Interviewer: The target is a bacterial TetR family transcriptional regulator.

Target sequence: MARAELKASDKLTTRDRILESAQRCFSSASYEQVGLRNIAEDVGVDVAYVHRTFGSKEKLFTEVLRLSFALDRTAQASASDLVTKFTKDVFRPANTNNDSIDPLRIVVHSLSSATALSVQRQFILEEVIGPLAGQIDTDGEVRASMIAALLLGIRILRDVIELEALGCAHHNTLEALTTRMLEFCLGAVSE

Starting minibinder: MKSLSEEVKALLEAIEEAYTEMAERYRETGDEEAKDLALALLYVADGFKEVLRMAEEEERREKQ

Computed backbone of the complex, before any changes:
Amino acid sequence: MARAELKASDKLTTRDRILESAQRCFSSASYEQVGLRNIAEDVGVDVAYVHRTFGSKEKLFTEVLRLSFALDRTAQASASDLVTKFTKDVFRPANTNNDSIDPLRIVVHSLSSATALSVQRQFILEEVIGPLAGQIDTDGEVRASMIAALLLGIRILRDVIELEALGCAHHNTLEALTTRMLEFCLGAVSE
Amino acid sequence: MKSLSEEVKALLEAIEEAYTEMAERYRETGDEEAKDLALALLYVADGFKEVLRMAEEEERREKQ
Repeated sequence: MARAELKASDKLTTRDRILESAQRCFSSASYEQVGLRNIAEDVGVDVAYVHRTFGSKEKLFTEVLRLSFALDRTAQASASDLVTKFTKDVFRPANTNNDSIDPLRIVVHSLSSATALSVQRQFILEEVIGPLAGQIDTDGEVRASMIAALLLGIRILRDVIELEALGCAHHNTLEALTTRMLEFCLGAVSE
Repeated sequence: MKSLSEEVKALLEAIEEAYTEMAERYRETGDEEAKDLALALLYVADGFKEVLRMAEEEERREKQ
């Protein structure tokens, strides 16, 4: 069987398999604990292939964020659509099925990594703020930092500090507030 | 009801209290997960401070 036929008929390239493996790894371990060698072993490829394909762990993590948040589908999306999507992602019920990857698990598992948080900020700047603003400026960089901190902080308050355990009323109030904060951070208004 | 800045301030206070709790847990037990959370909460707090400052600024402008 020709390699080209397998690639075409399977719909999953080796690149896609690496990306899916990385998504699982980043969702279950801290950014610093995930190694490109471990991902390569999981997929059955040489680690050099992973390096050639993605360039770096940081770039691979960026592609994992893109896949996990499905931002390619939201290209051209309005600020309102993005607020709805991010709020839904933050308040998604706890995932008990390992086959369904909660994109915010990736963020939470990277809490101690300044590198991962920086990559997330840059991702939001380039993939969210830039397209909405038409260009990226100093205001966009600040807004990206605020969005990254907002999503991470709300998830910690829900899942680690257990504010949600205080009652359903707190859940609804926190969700409404998150919506307001995201709308504020994603607004087109600069000063 | 409350302004955005007042709501953000309340969340920031919760974040800072969580930081204190995680830092103390690390000091008392050596729990490395608590250390990691404390560091992340410092990062989060800095971001929420920026949100608070911008919300307060916007609210001052809107009062005109």

Designer: Every structure and every effect on binding discussed here is computed by a prediction model, not measured.

Interviewer: What does D36N+A40L do in the first round?

Designer: It gives a predicted gain and becomes the parent. Both mutations lie in the binder's second helix. D36 only grazed target S112, whereas neutral N36 rests against L111. Binder A40 touched target L111, and the longer L40 reaches L152 and I156. Leucine plausibly fills this hydrophobic patch better, though the mutations share the credit.

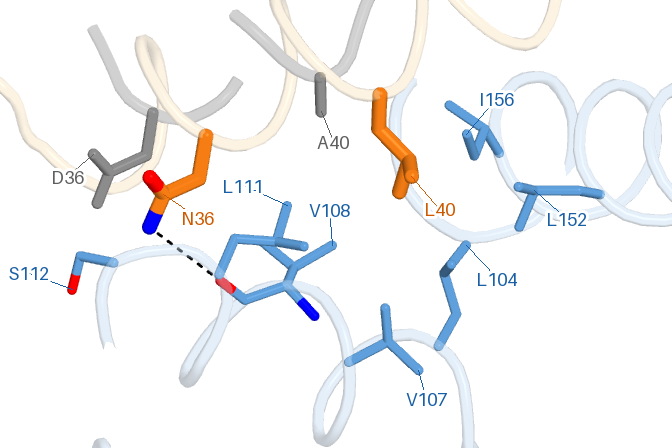
A40L and D36N near target L111, S112, L152 and I156, with old side chains gray, new ones orange and target residues blue. Throughout, dashed lines are the polar contacts of just the one model drawn; some don't hold up in repeat predictions, and the text doesn't count them.

Interviewer: How does A14L+E57K compare with that parent?

Designer: The prediction is essentially unchanged, so the parent stays. In the first helix, position 14 trades target L157 for L163, while binder L11 loses target I154. Hydrophobic contacts seem to be exchanged without net benefit. Position 57, in the second helix, has no lasting target contact with either charge.

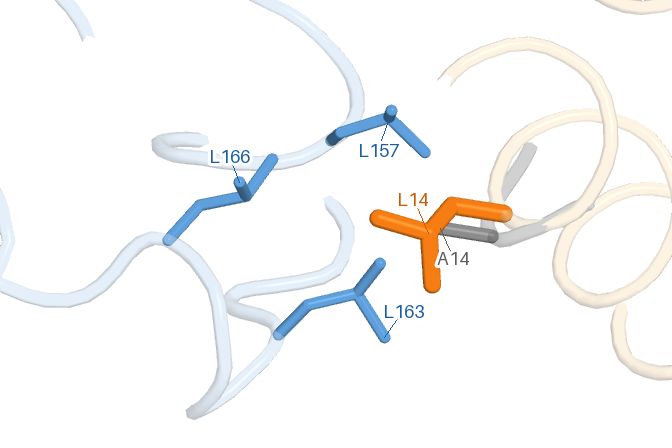
A14L beside target L157, L163 and L166.

Interviewer: And L4V+G47W?

Designer: A large predicted loss. Binder L4, early in the first helix, lay against target R180, M181 and F184, and the shorter valine keeps only F184. In the second helix, G47 hardly met the target, while tryptophan presses on its A149, L152, G153 and I156. The binder shifts, and its L11, A14 and A18 lose contacts. The bulky ring may be prying the surfaces apart.

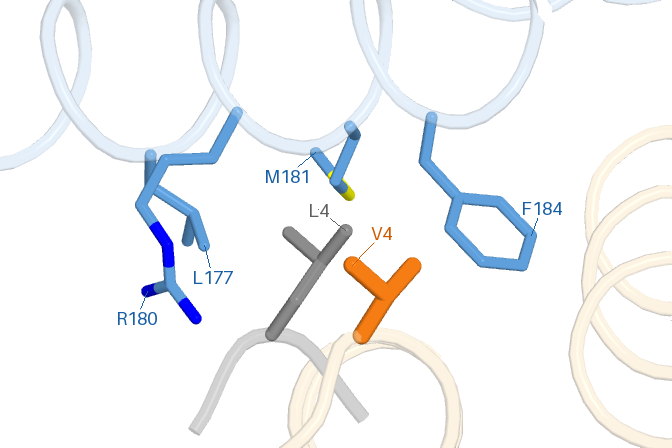
L4V with target L177, R180, M181 and F184.

Interviewer: What about L4F+I15V+A55E?

Designer: That brings a predicted loss, although each new side chain keeps its partners: F4 on target R180, M181 and F184, V15 on L157, and E55 on F184. Elsewhere, binder L11 loses target I154, and binder V51 loses target C185. Glutamate may be a poor neighbor for an aromatic ring, but the contacts single out no cause.

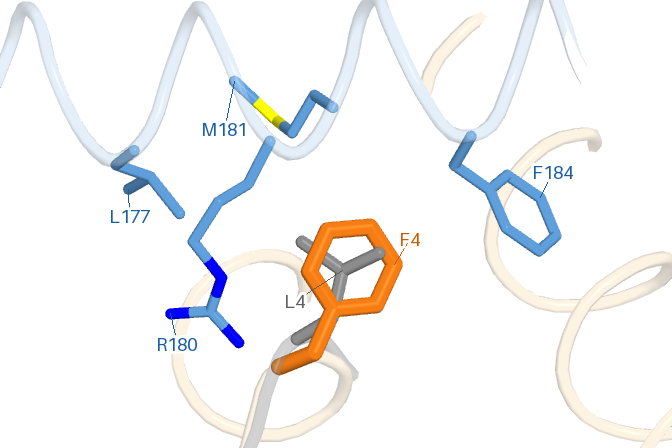
L4F alongside target R180, M181 and F184.

Interviewer: Where does Y43V+V51W lead?

Designer: To a large predicted loss. In the second helix, Y43 covered target A149 and L152, which valine no longer reaches. Binder V51 sat among target M146, L150, F184 and C185. Tryptophan hydrogen-bonds to the M146 backbone and exchanges F184 for M181, while binder L4 and L11 both lose that methionine. I infer that it crowds its neighbors, though shortening position 43 could matter as much.

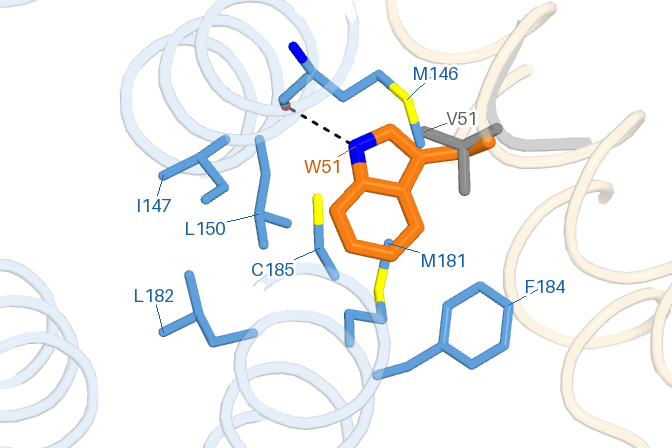
V51W among target M146, L150, M181, F184 and C185.

Interviewer: How does E50L+A55V fare, in the same helix?

Designer: The model predicts a loss. Leucine keeps the contact that binder E50 had with target M146 and adds V142, while position 55 stays on target F184. However, binder Y43 comes away from target A149 and L152, and binder L4 from M181. Extra hydrophobic bulk here may disturb packing elsewhere.

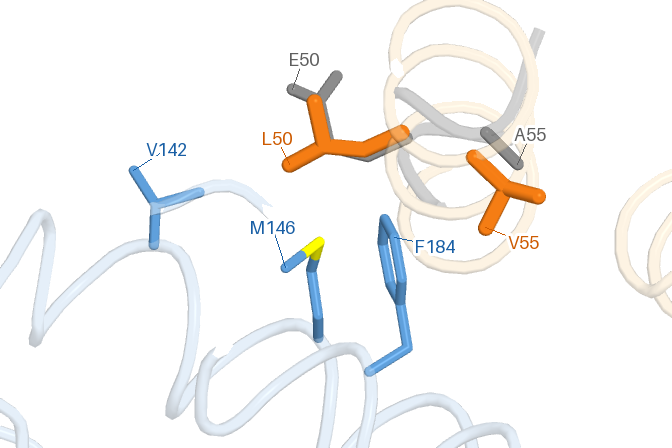
E50L and A55V near target V142, M146 and F184.

Interviewer: What happens with S3L+E33G+L41E?

Designer: Predicted binding suffers a large loss. Binder S3, in the opening loop, and E33, in the second helix, only brushed the target, and their replacements make no stable contact. Binder L41 leaned on target I156, whereas glutamate merely skims I156 and I161. A charge beside those hydrophobic residues is the likeliest problem, although glycine may also weaken the helix.

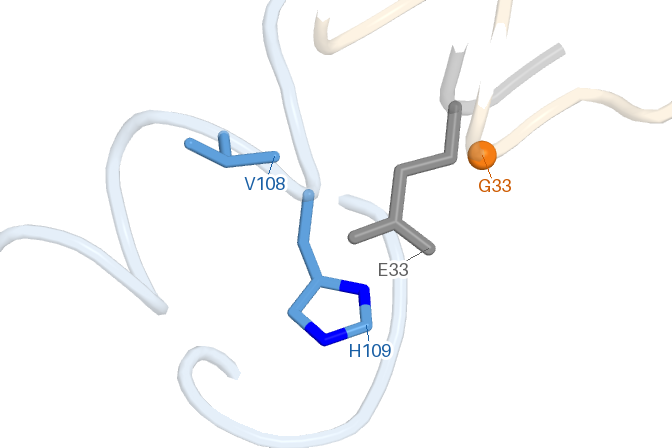
E33G near target V108 and H109.

Interviewer: And L11Q+E50F+R61Y?

Designer: The predicted loss is large, and the model cannot place the binder reliably, so the new contacts are unknown. In the parent, first-helix L11 nestles against target I154, L166 and M181. In the second helix, E50 touches target M146 and R61 forms a salt bridge with target E191. Polar glutamine seems ill suited to leucine's greasy surroundings, but the aromatic replacements may contribute.

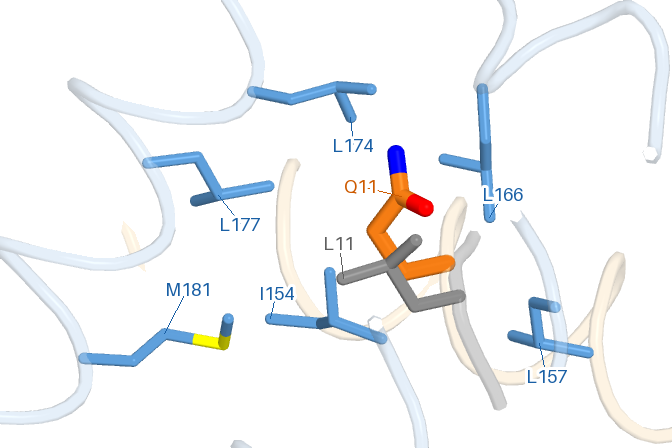
L11Q with target I154, L166 and M181.

Interviewer: What comes of I15Y+N36H?

Designer: A large predicted loss, again without a trustworthy binding position. Binder I15 rested on target L157 and binder N36 on target L111. Both replacements bring rigid rings that might not fit, but there are no dependable contacts to confirm that.

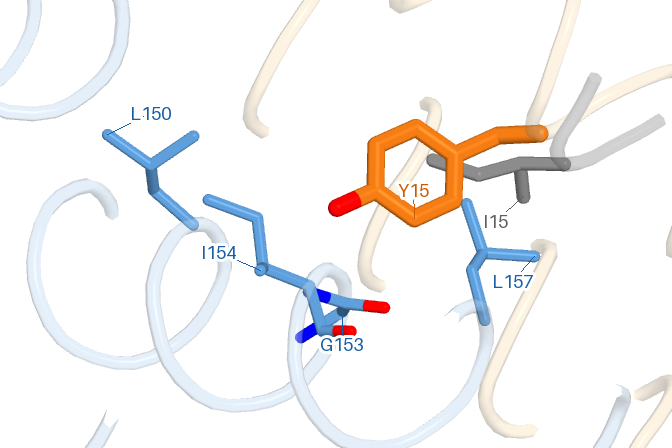
I15Y near target L150, G153, I154 and L157.

Interviewer: How about I15V+Y43F+V51A?

Designer: These conservative mutations add up to a large predicted loss. Binder V15 still meets target L157, and F43 still covers target A149 and L152. The clear change is at binder position 51, where alanine loses target L150 and only grazes M146, F184 and C185. An underfilled pocket is a reasonable guess, though the missing tyrosine hydroxyl and shorter residue 15 could count too.

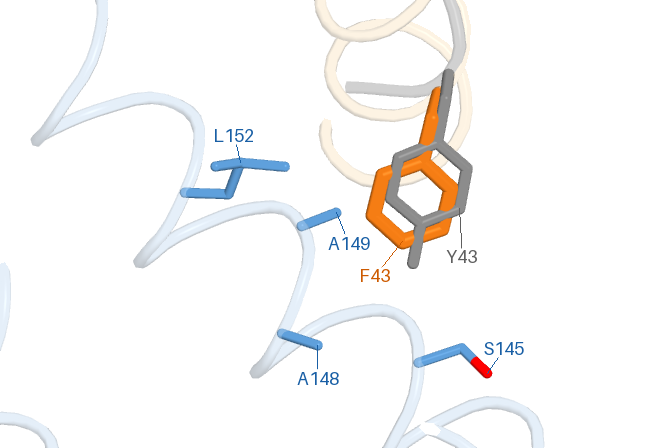
Y43F beside target S145, A148, A149 and L152.

Interviewer: What does N36F+R61L do?

Designer: It comes out as a predicted loss. Binder F36 keeps target L111 and adds S112, but L61 cannot form arginine's salt bridge to target E191. Binder L41 also loses target I156, and binder Y43 loses A149. Either the missing charge pair or the ring's bulk could be responsible.

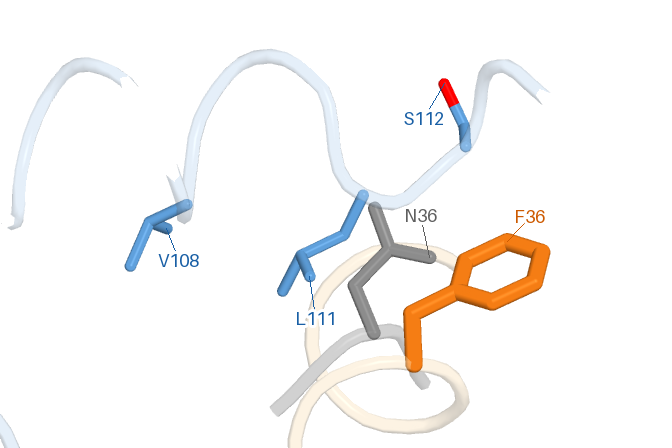
N36F against target V108, L111 and S112.

Interviewer: And E7F+V8T+L11I, all in the first helix?

Designer: Together they cause a large predicted loss. Binder F7 adds target M181 to the L177 contact that glutamate had, but polar T8 hardly reaches M181, where valine packed. Binder I11 gives up leucine's packing on target I154, L166 and M181, only brushing L157 and L166. Isoleucine branches closer to the backbone, so shape may matter here as well as hydrophobicity.

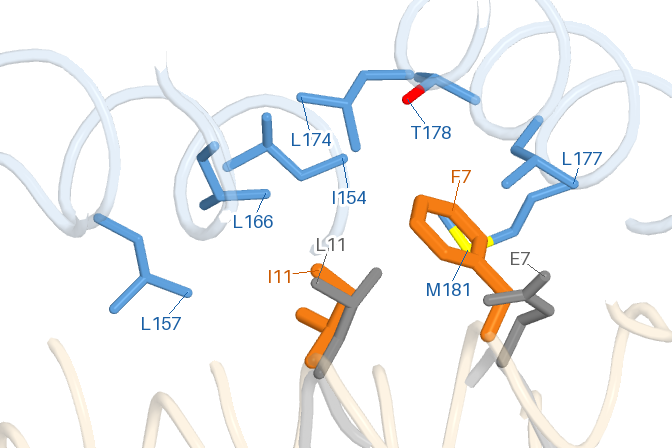
L11I and E7F near target I154, L157, L166, L177 and M181.

Interviewer: What is the result of S3P+V44S+F48Y?

Designer: A predicted gain, making this the new parent. P3, like serine, only skims target R180. In the second helix, V44 lay against target L152 and G153, while S44 hydrogen-bonds to the backbone of A149 and G153. Binder Y48 keeps phenylalanine's packing on target L150, bonds to its backbone and adds M181.

Binder N36 also gains target V108 and a hydrogen bond to S112, and binder L40 reaches target V107, although V51 loses target C185. Hydroxyls that find backbone partners may seat the helix more snugly, but no mutation is tested alone.

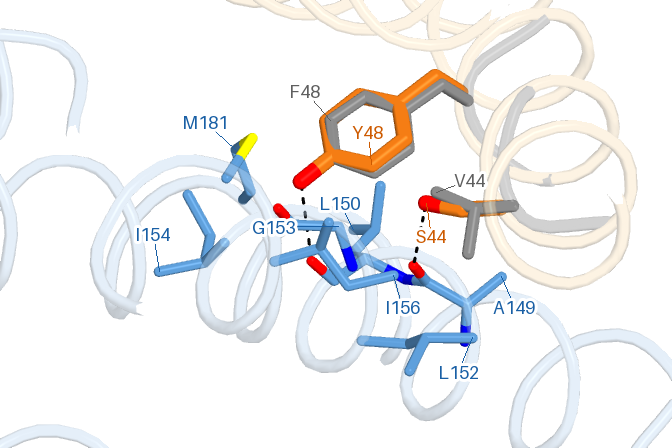
F48Y and V44S with target A149, L150, L152, G153 and M181.

Interviewer: How does L4E+E33K+S44T compare with this parent?

Designer: It shows a predicted loss. Binder E4 abandons target R180, M181 and F184, with binder K2 and P3 partly filling in. K33 loses glutamate's faint touch on target V108. Binder T44 packs against target A149, L152 and G153 without serine's backbone hydrogen bonds. Its extra methyl may obstruct them, though losing the leucine could equally explain the outcome.

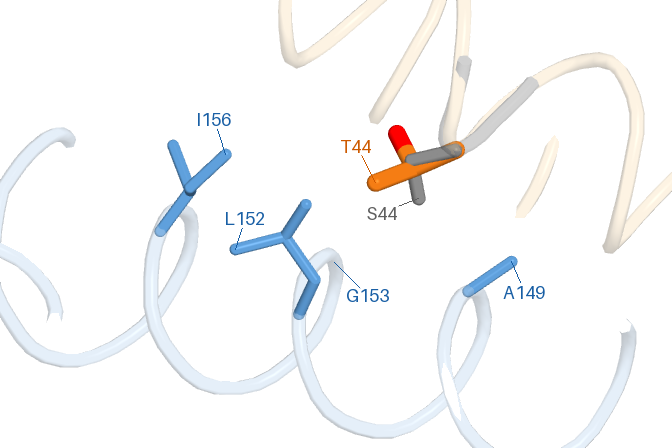
S44T beside target A149, L152, G153 and I156.

Interviewer: And E7M+L11V+L40F?

Designer: A large predicted loss, with no reliable placement of the binder. In the parent, E7 touches target L177, L11 meets target I154 and M181, and L40 fits among target V107, V108, L111, L152 and I156. Valine may be too short and phenylalanine too bulky, but that is inference without new contacts to inspect.

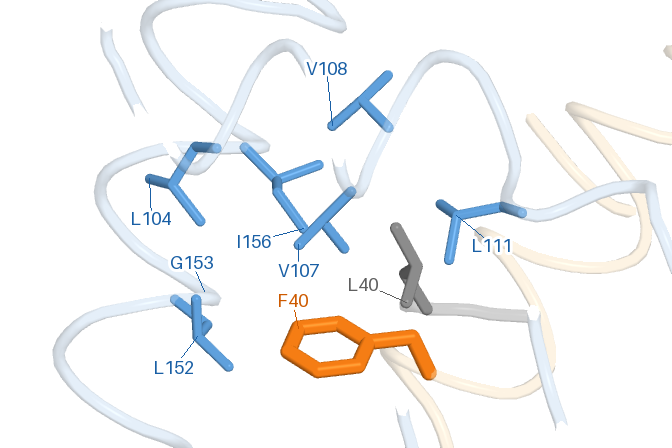
L40F among target V107, V108, L111, L152 and I156.

Interviewer: Which design is best overall?

Designer: The one from round 13, carrying S3P+D36N+A40L+V44S+F48Y. It shows a large predicted gain over the start, with a confidently modelled interface.

Final sequence: MKPLSEEVKALLEAIEEAYTEMAERYRETGDEEAKNLALLLLYSADGYKEVLRMAEEEERREKQ

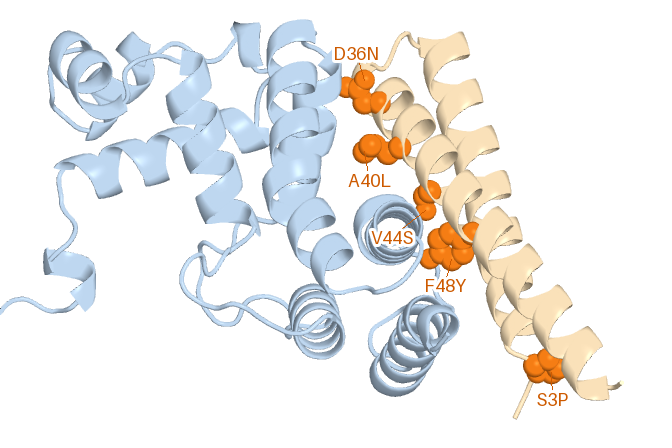
The final complex, with the target pale blue, the binder pale orange and side chains that differ from the start as orange spheres.

Interviewer: What does this target want from a binder?

Designer: The predictions favor closely fitted, mostly medium-sized hydrophobic side chains. On the first helix, that means L4 against target M181 and F184, L11 against I154 and M181, and I15 against L157. On the second, it means L40 between target V107, L111, L152 and I156, L41 against I156, Y43 over A149 and L152, and V51 among M146, L150 and F184. Polar groups are favored where they find partners: binder S44 and Y48 at the target backbone of A149, L150 and G153, and binder N36 at target S112.

Since the mutations come in groups, the warnings are tentative. The predictions argue against charges at binder positions 4 and 41, replacing L11, shrinking V51, and bulky rings at 15, 36, 40, 47 or 51. They favor added contacts that leave the neighboring packing intact.